# Design review: an antibody Fv against a Rhizobium/Agrobacterium tail protein

Target, a tail protein from the Rhizobium/Agrobacterium group (possibly one domain of it): MTETVTVALAKPVTNGETTITELTFREPTVGDLIIGDQMNGQLSKMTAILASISDTPLPAFKKIGAKDFSKIVTATAGLLGNEKKKDTTGG

Starting Fv: VH: QVQLVQSGAEVKKPGASVKVSCKASGYSYVDDGISWVRQAPGQGLEWMGWINLYNGGTSYNQKLQGRVTMTTDTSTSTAYMELRSLRSDDTAVYYCARAAFSSGLGIAYWGQGTLVTVSS VL: DIVMTQSPDSLAVSLGERATINCKSSQSLIDEDLEIPLITWYQQKPGQPPKLLIYWALFRASGVPDRFSGSGSGTDFTLTISSLQAEDVAVYYCQSELNDKYTFGQGTKLEIK

Predicted starting complex, target first:
């Protein structure tokens, strides 16, 4: 079972002739994380991984406005960040 | 949920070394680093360096190069910062801190601080 | 190395009034591809570790009241408190990220007038 998060864009972006109005983010694979390791800087790493796990070409993903990007970061924190922890025991 | 618990206060003499521990809970594939930041009494924040818990890579403040070593023990989820050849102006509160993905990888999680006093 | 210079070093503002704190970097902090400045603002009260307020120059961290806002681009950045509250008495720091190194400004002390 694959966990996903869907985020609607307040300002849609174009990919060629396609208009992207929302993005769906899946759990990363090792392949996705390797893409991030090829980037210089934290923002570029974050951006590349998010583009990869939403199956969106990086040039199109980079057209996302900063407000929508901040919303995406917040929404995907459970997939990529240390905001969620599944504890099996108290300690 | 993310917590950083540091070792207790230390009193050291000039020329000695100090090693501060930081036990971390929680982790992430993207923002898996520990920064060390110190603050001398009445002074501002000084970033000392960062260690990547994922691959062990480090980046140090150039002013402290040669005197600082950061290490990790993944089996205990503990990061360490060792400062050698202590001087009286190394008296400070030493924080470990961790980035939060949801805050654009800004340093959102801070340990309680460890006071290191260097006096003769 | 990058230098972060805050101004003023201290200020006093009456309750309910606007407080403005400036931060200048010695180098541009904008990522050319995304045009997002890599600057963060922190609040620190006595005896406490810093608390993250604003990331990427513009965005409030979770739980930060909306009276706090950030602005600026390039090398000049501003933290604004639109209506000062008593609990906002603190020292404020800007912080840059460049080449996997972080640099803090010297701090700005905010007091009630």
């Amino acid at each position: 079972m694959t966990e996903t998060v869907t985020v609607a864009l307040a300002k849609p972006v174009t990919n060629g002739e396609t208009t992207i109005t929302e993005l769906t983010f899946r759990e990363p694979t090792v392949g996705d994380l390797i893409i991030g390791d090829q980037m210089n800087g934290q923002l570029s790493k974050m951006t590349a991984i998010l583009a990869s796990i939403s199956d969106t070409p990086l040039p199109a993903f980079k057209k996302i406005g900063a407000k929508d990007f901040s919303k995406i970061v917040t929404a995907t924190a459970g997939l990529l960040g240390n905001e969620k922890k599944k504890d099996t025991t108290g300690g | 949920q993310v917590q950083l618990v540091q070792s207790g206060a230390e009193v050291k003499k000039p020329g000695a070394s100090v090693k501060v521990s930081c036990k971390a809970s929680g982790y992430s594939y993207v923002d898996d680093g520990i920064s060390w930041v110190r603050q001398a009494p009445g002074q501002g924040l000084e970033w000392m360096g960062w260690i990547n818990l994922y691959n062990g890579g480090t980046s140090y403040n150039q002013k402290l190069q040669g005197r600082v070593t950061m290490t990790t023990d993944t089996s205990t989820s503990t990061a360490y910062m060792e400062l050698r050849s202590l001087r009286s102006d190394d008296t400070a509160v030493y924080y470990c801190a961790r980035a939060a993905f949801s805050s654009g990888l800004g340093i959102a999680y801070w340990g309680q601080g460890t006071l290191v006093t260097v006096s003769s | 190395d990058i230098v972060m210079t805050q101004s003023p070093d201290s200020l006093a503002v009456s309750l309910g009034e606007r407080a403005t704190i400036n931060c200048k970097s010695s180098q541009s902090l904008i990522d050319e591809d995304l045009e997002i400045p890599l600057i963060t603002w922190y609040q620190q009260k006595p005896g406490q570790p810093p608390k993250l307020l604003i990331y990427w120059a513009l965005f409030r961290a979770s739980g930060v009241p909306d009276r706090f806002s950030g602005s600026g681009s390039g090398t000049d950045f501003t933290l604004t408190i639109s209506s000062l509250q008593a609990e906002d008495v603190a020292v404020y720091y800007c912080q840059s990220e460049l080449n996997d190194k972080y640099t803090f400004g010297q701090g700005t002390k905010l007091e009630i007038k």

The site is a largely hydrophobic helical surface that includes Leu43, Met46, Phe69, Val73 and Leu80, beside a polar loop carrying Asn82 and Glu83. Binder residues are marked HC (heavy chain) or LC (light chain), unmarked residues are the target's, and numbering is sequential along each chain. All structures and binding effects here are computed, not measured.

## The first heavy loop and other contacts

The first candidate combines HC Tyr29Asp and LC Phe59His, replacing rings that rest against Leu33 and against Ala66 and Ser70, respectively. It ranks worse than the starting design, which remains the template, the best design so far. No reliable pose emerges; the more polar replacements may cover these patches poorly.

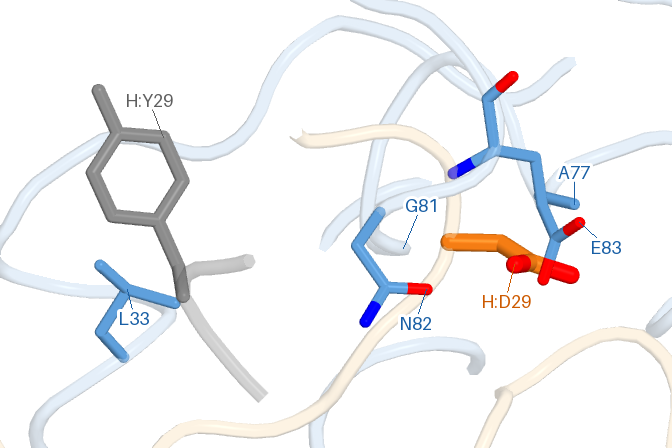
HC Tyr29Asp overlaid on the template's pose near Leu33 and Asn82, with the old side chain gray, the new one orange and target residues blue. Only one of the repeated predictions is pictured each time, with dashes for its possible hydrogen bonds; a bond that most other predictions lack is treated as absent in the text.

HC Val30Leu enlarges a side chain touching Leu80, while HC Arg98Lys alters one that grazes Asn82. Together they are predicted to impair binding. The complex is too uncertain to show which of these conservative changes is responsible.

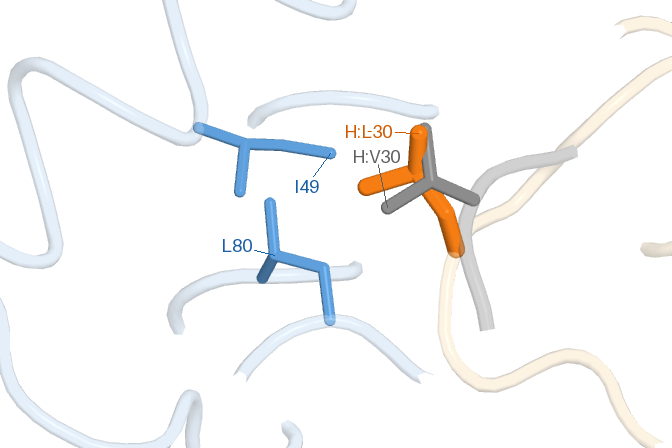
HC Val30Leu beside Ile49 and Leu80.

HC Tyr29Lys, alone, replaces the ring lying against Leu33. The candidate ranks worse and has no dependable pose. A flexible, charged chain is probably a poor substitute for an aromatic face beside leucine.

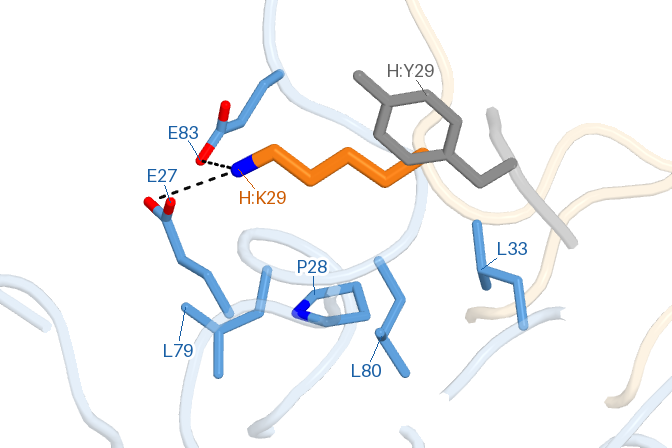
HC Tyr29Lys with Pro28, Leu33 and Leu80.

## The third heavy loop and its surroundings

HC Ser102Arg and HC Tyr109Leu replace two residues that hydrogen-bond to Glu83. The pair is predicted to impair binding, and its placement is unresolved. Arginine could in principle pair with glutamate, but its bulk or the missing tyrosine may outweigh that.

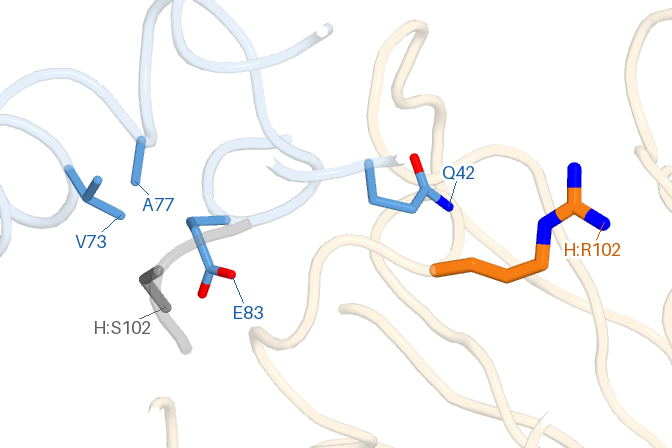
HC Ser102Arg overlaid on the template's pose near Val73, Ala77 and Glu83.

HC Leu105Phe changes a contact with Gln42 and Met46, and LC Ile36Asn one with Leu43 and Phe69. This candidate ranks worse. Without a trustworthy pose, crowding by the ring and lost hydrophobic cover are both plausible causes.

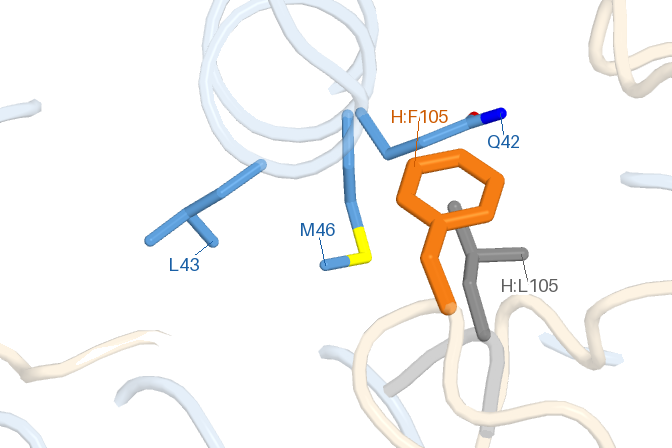
HC Leu105Phe beside Gln42, Leu43 and Met46.

HC Gly26Asp adds a charge where glycine skims Lys85, and HC Ser102Leu removes the hydroxyl bonded to Glu83. Predicted binding is impaired, with no settled pose. Leucine, like arginine, may be too large here, though losing glycine's flexibility could also matter.

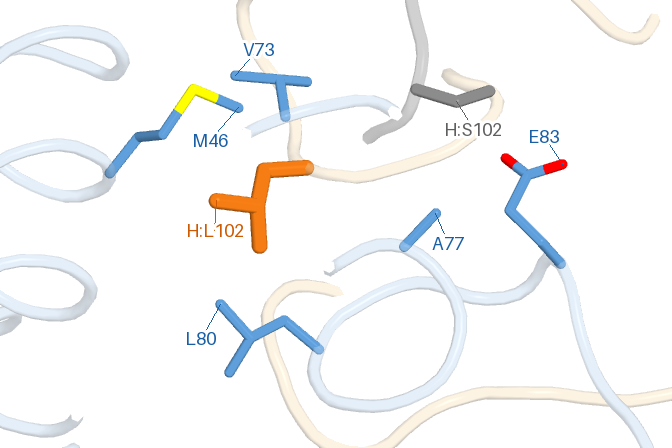
HC Ser102Leu overlaid on the template's pose near Val73, Ala77 and Glu83.

HC Phe101Thr shrinks a ring nestled among residues including Met46, Val73, Ala77 and Leu80, while HC Tyr109Gly removes a partner of Glu83. The result ranks worse and cannot be placed reliably. Both changes give up substantial nonpolar surface, a likely cost.

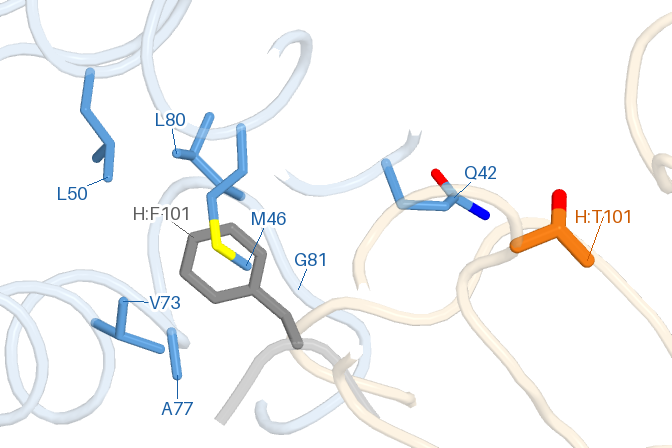
HC Phe101Thr overlaid on the template's pose among Met46, Val73, Ala77 and Leu80.

## The helical face around Leu43 and Ala66

LC Phe59Tyr adds a hydroxyl to the ring touching Ala66 and Ser70. This change is predicted to impair binding. No clear pose explains why, although tyrosine and the earlier histidine both add polarity to a contact that may prefer none.

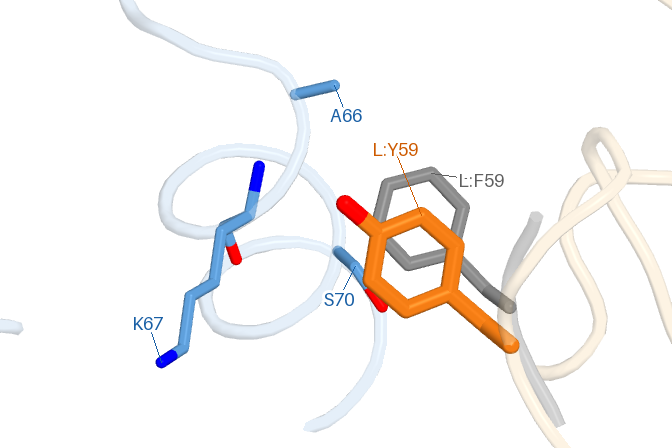
LC Phe59Tyr beside Ala66, Lys67 and Ser70.

HC Gly104Tyr puts a ring where glycine brushes Met46 and Val73, and LC Asp31Asn neutralizes a residue against Leu43. The candidate ranks worse. Its geometry is uncertain, but tyrosine may not fit so close to the helices.

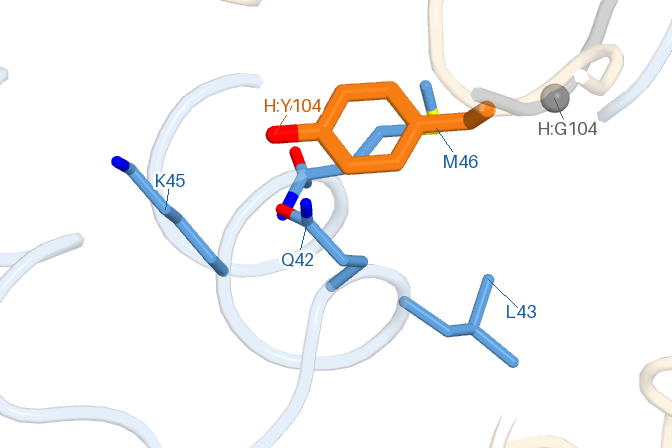
HC Gly104Tyr overlaid on the template's pose near Gln42, Leu43 and Met46.

LC Asp31Glu lengthens that same neighbor of Leu43 while keeping its charge. It ranks about the same, so the template stays. Glutamate reaches Ser44 with a hydrogen bond, which perhaps only offsets the contact it replaces.

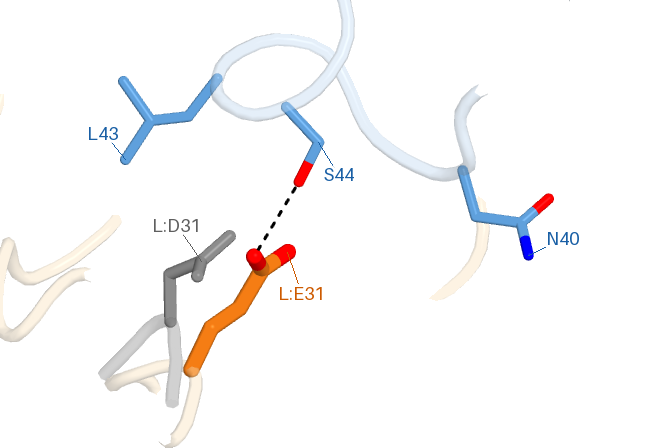
LC Asp31Glu with Asn40, Leu43 and Ser44.

## Around Gln42, Ser70 and Glu83

HC Gly33Leu adds a side chain at a position without consistent target contact, and HC Ser102Ala removes the hydroxyl bonded to Glu83. The pair ranks far better and becomes the template. HC Leu33 now lies against Gln42, which also gains a hydrogen bond from the HC Val30 backbone. HC Ala102 lightly contacts Val73, Thr74, Ala77 and Glu83. Better engagement of Gln42 and a small nonpolar residue beside the helix may both help; their contributions are not separated.

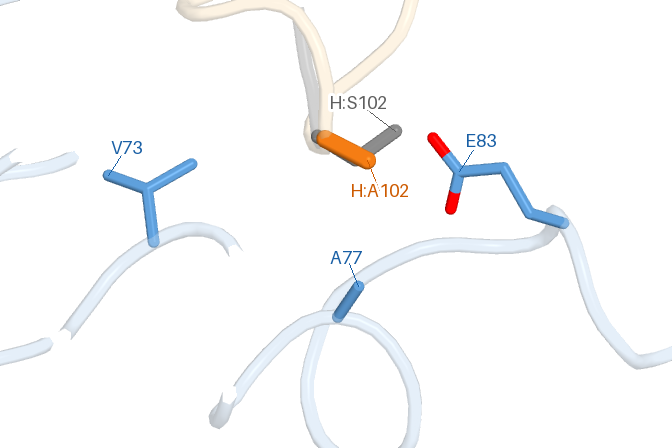
HC Ser102Ala beside Val73, Ala77 and Glu83.

LC Tyr55Lys replaces a framework residue that hydrogen-bonds to Ser70. It is predicted to impair binding greatly. Lysine finds no lasting partner, and the pose shifts. New contacts appear, including a salt bridge from HC Asp31 to Lys45, but the backbone bonds from HC Tyr29 to Leu80 and HC Val30 to Gln42 disappear. The tyrosine probably helps orient the whole Fv.

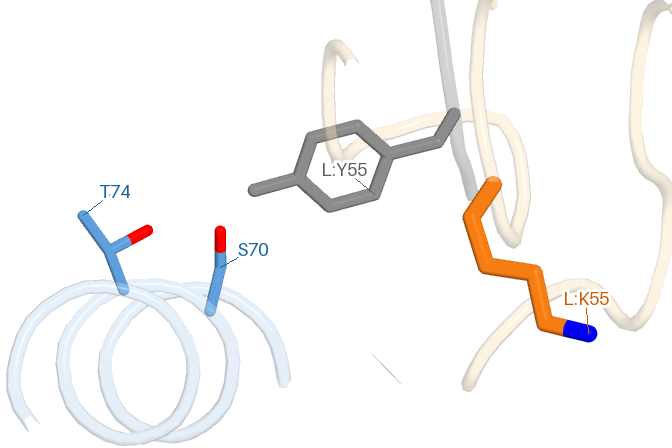
LC Tyr55Lys with Ser70 and Thr74.

HC Leu33Asn and HC Tyr109Lys replace side chains now resting against Gln42 and Glu83, respectively. This candidate ranks far worse and lacks a credible pose. These polar target residues may be better served by close packing than by nominally complementary polar groups.

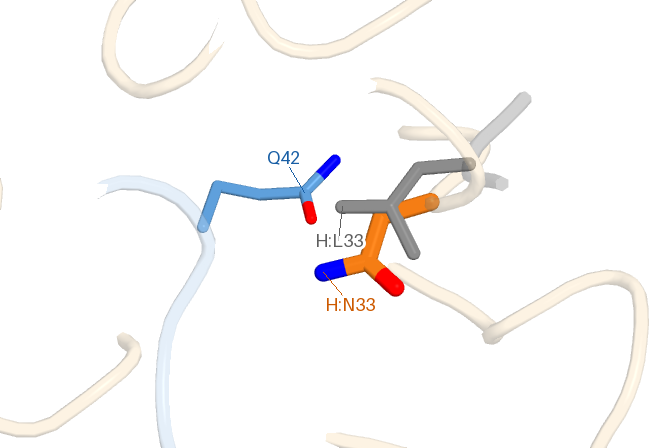
HC Leu33Asn beside Gln42.

## The Leu80 patch and the Lys45 edge

HC Phe101Ile replaces the ring contacting Met46, Val73, Thr76, Ala77, Leu80 and Gly81, while LC Glu35Asn changes a residue with no persistent contact. The combination is predicted to improve binding and is carried forward. HC Ile101 meets Ala77, Leu80 and Asn82, HC Leu105 gains contact with Leu43, and LC Asn35 remains unengaged. Unlike threonine, isoleucine stays fully hydrophobic and may let the loop settle better, though removing the LC charge could also contribute.

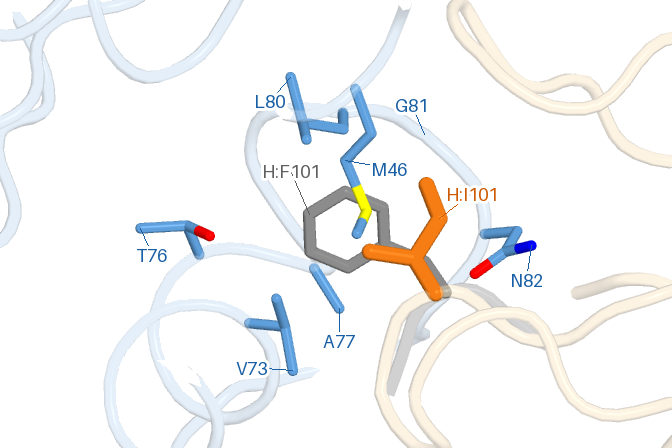
HC Phe101Ile among Met46, Ala77, Leu80 and Asn82.

HC Asp31Ser and HC Asp32Asn neutralize adjacent residues, the former grazing Gln42 and the latter forming a salt bridge with Lys45. The candidate ranks far worse. No convincing pose results, and losing the charge pair is a likely cause.

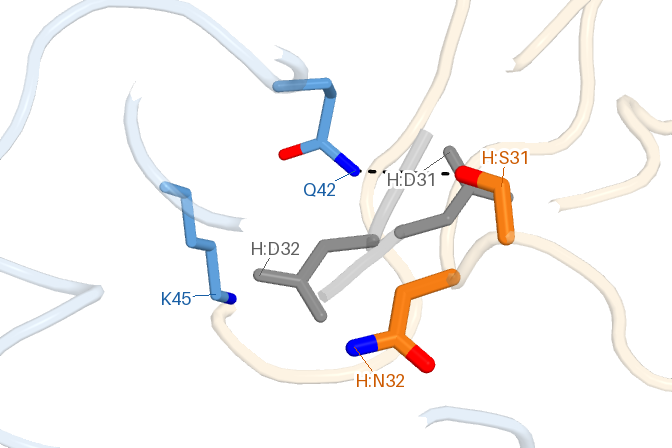
HC Asp31Ser and HC Asp32Asn with Gln42 and Lys45.

HC Asp31Ser alone changes the light contact with Gln42 and leaves HC Asp32 intact. It ranks better and becomes the template. Serine still only brushes Gln42, but HC Tyr27 gains packing and backbone hydrogen bonds with Asn82, suggesting that the loop seats more favorably. The comparison points to HC Asp32Asn as the damaging change in the preceding pair.

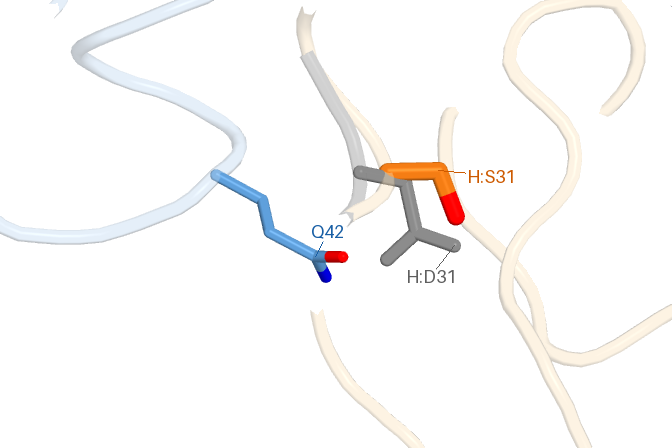
HC Asp31Ser beside Gln42.

HC Tyr29Leu replaces a residue that touches Pro28, Leu33 and Leu80 and shares a backbone hydrogen bond with Leu80. Alongside it, HC Ala99Leu enlarges a residue in slight contact with Gln42 and Glu83. Predicted binding is greatly impaired, and the pose is undetermined. Leucine may lack the ring's reach at HC position 29, crowd HC position 99, or both.

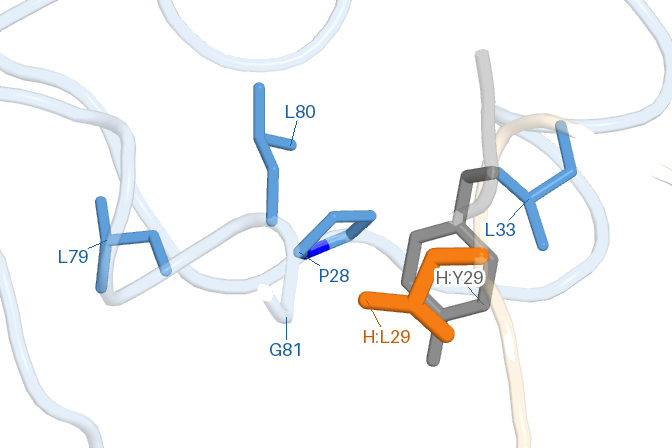
HC Tyr29Leu with Pro28, Leu33 and Leu80.

## The whole interface

The best design overall carries HC Asp31Ser, HC Gly33Leu, HC Phe101Ile, HC Ser102Ala and LC Glu35Asn. It ranks far better than the start, and its interface is modelled with confidence.

Final Fv: VH: QVQLVQSGAEVKKPGASVKVSCKASGYSYVSDLISWVRQAPGQGLEWMGWINLYNGGTSYNQKLQGRVTMTTDTSTSTAYMELRSLRSDDTAVYYCARAAIASGLGIAYWGQGTLVTVSS VL: DIVMTQSPDSLAVSLGERATINCKSSQSLIDEDLNIPLITWYQQKPGQPPKLLIYWALFRASGVPDRFSGSGSGTDFTLTISSLQAEDVAVYYCQSELNDKYTFGQGTKLEIK

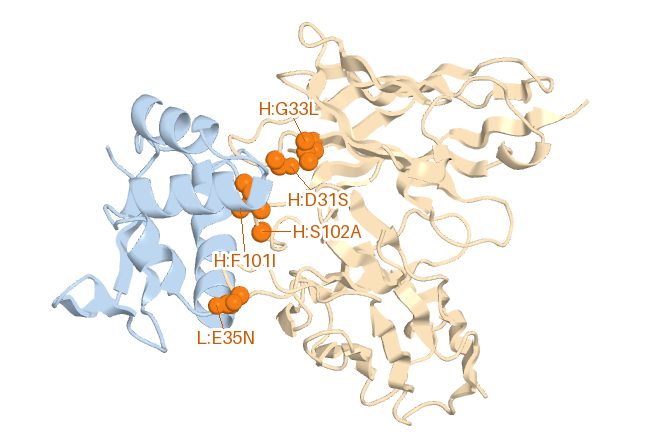
The final complex, with the target pale blue, the binder pale orange and side chains that differ from the start as orange spheres.

The predictions favor hydrophobic cover of the helices, held by selected polar contacts. That means aromatic HC Tyr29 against Pro28, Leu33 and Leu80, and aliphatic HC Val30, HC Leu33, HC Ile101 and HC Leu105 across Gln42, Met46 and Leu80. They also favor a negative charge at HC position 32 for Lys45, with neutral serine next door at HC position 31. The Asn82–Glu83 loop is met by backbone hydrogen bonds and the rings of HC Tyr27 and HC Tyr109.

On the light chain, the predictions favor LC Tyr55 bonded to Ser70 and the unsubstituted ring of LC Phe59 by Ala66. LC Leu34 and LC Ile36 cover Leu43, and LC Asp33 pairs with Lys62, though none of these three is tested alone.

The clearest changes to avoid are lysine at HC position 29 or LC position 55, tyrosine at LC position 59, and neutralizing HC Asp32. Bulky residues at HC positions 99, 102 and 104 and replacements of HC Tyr109 also look unfavorable, but that evidence comes only from paired changes.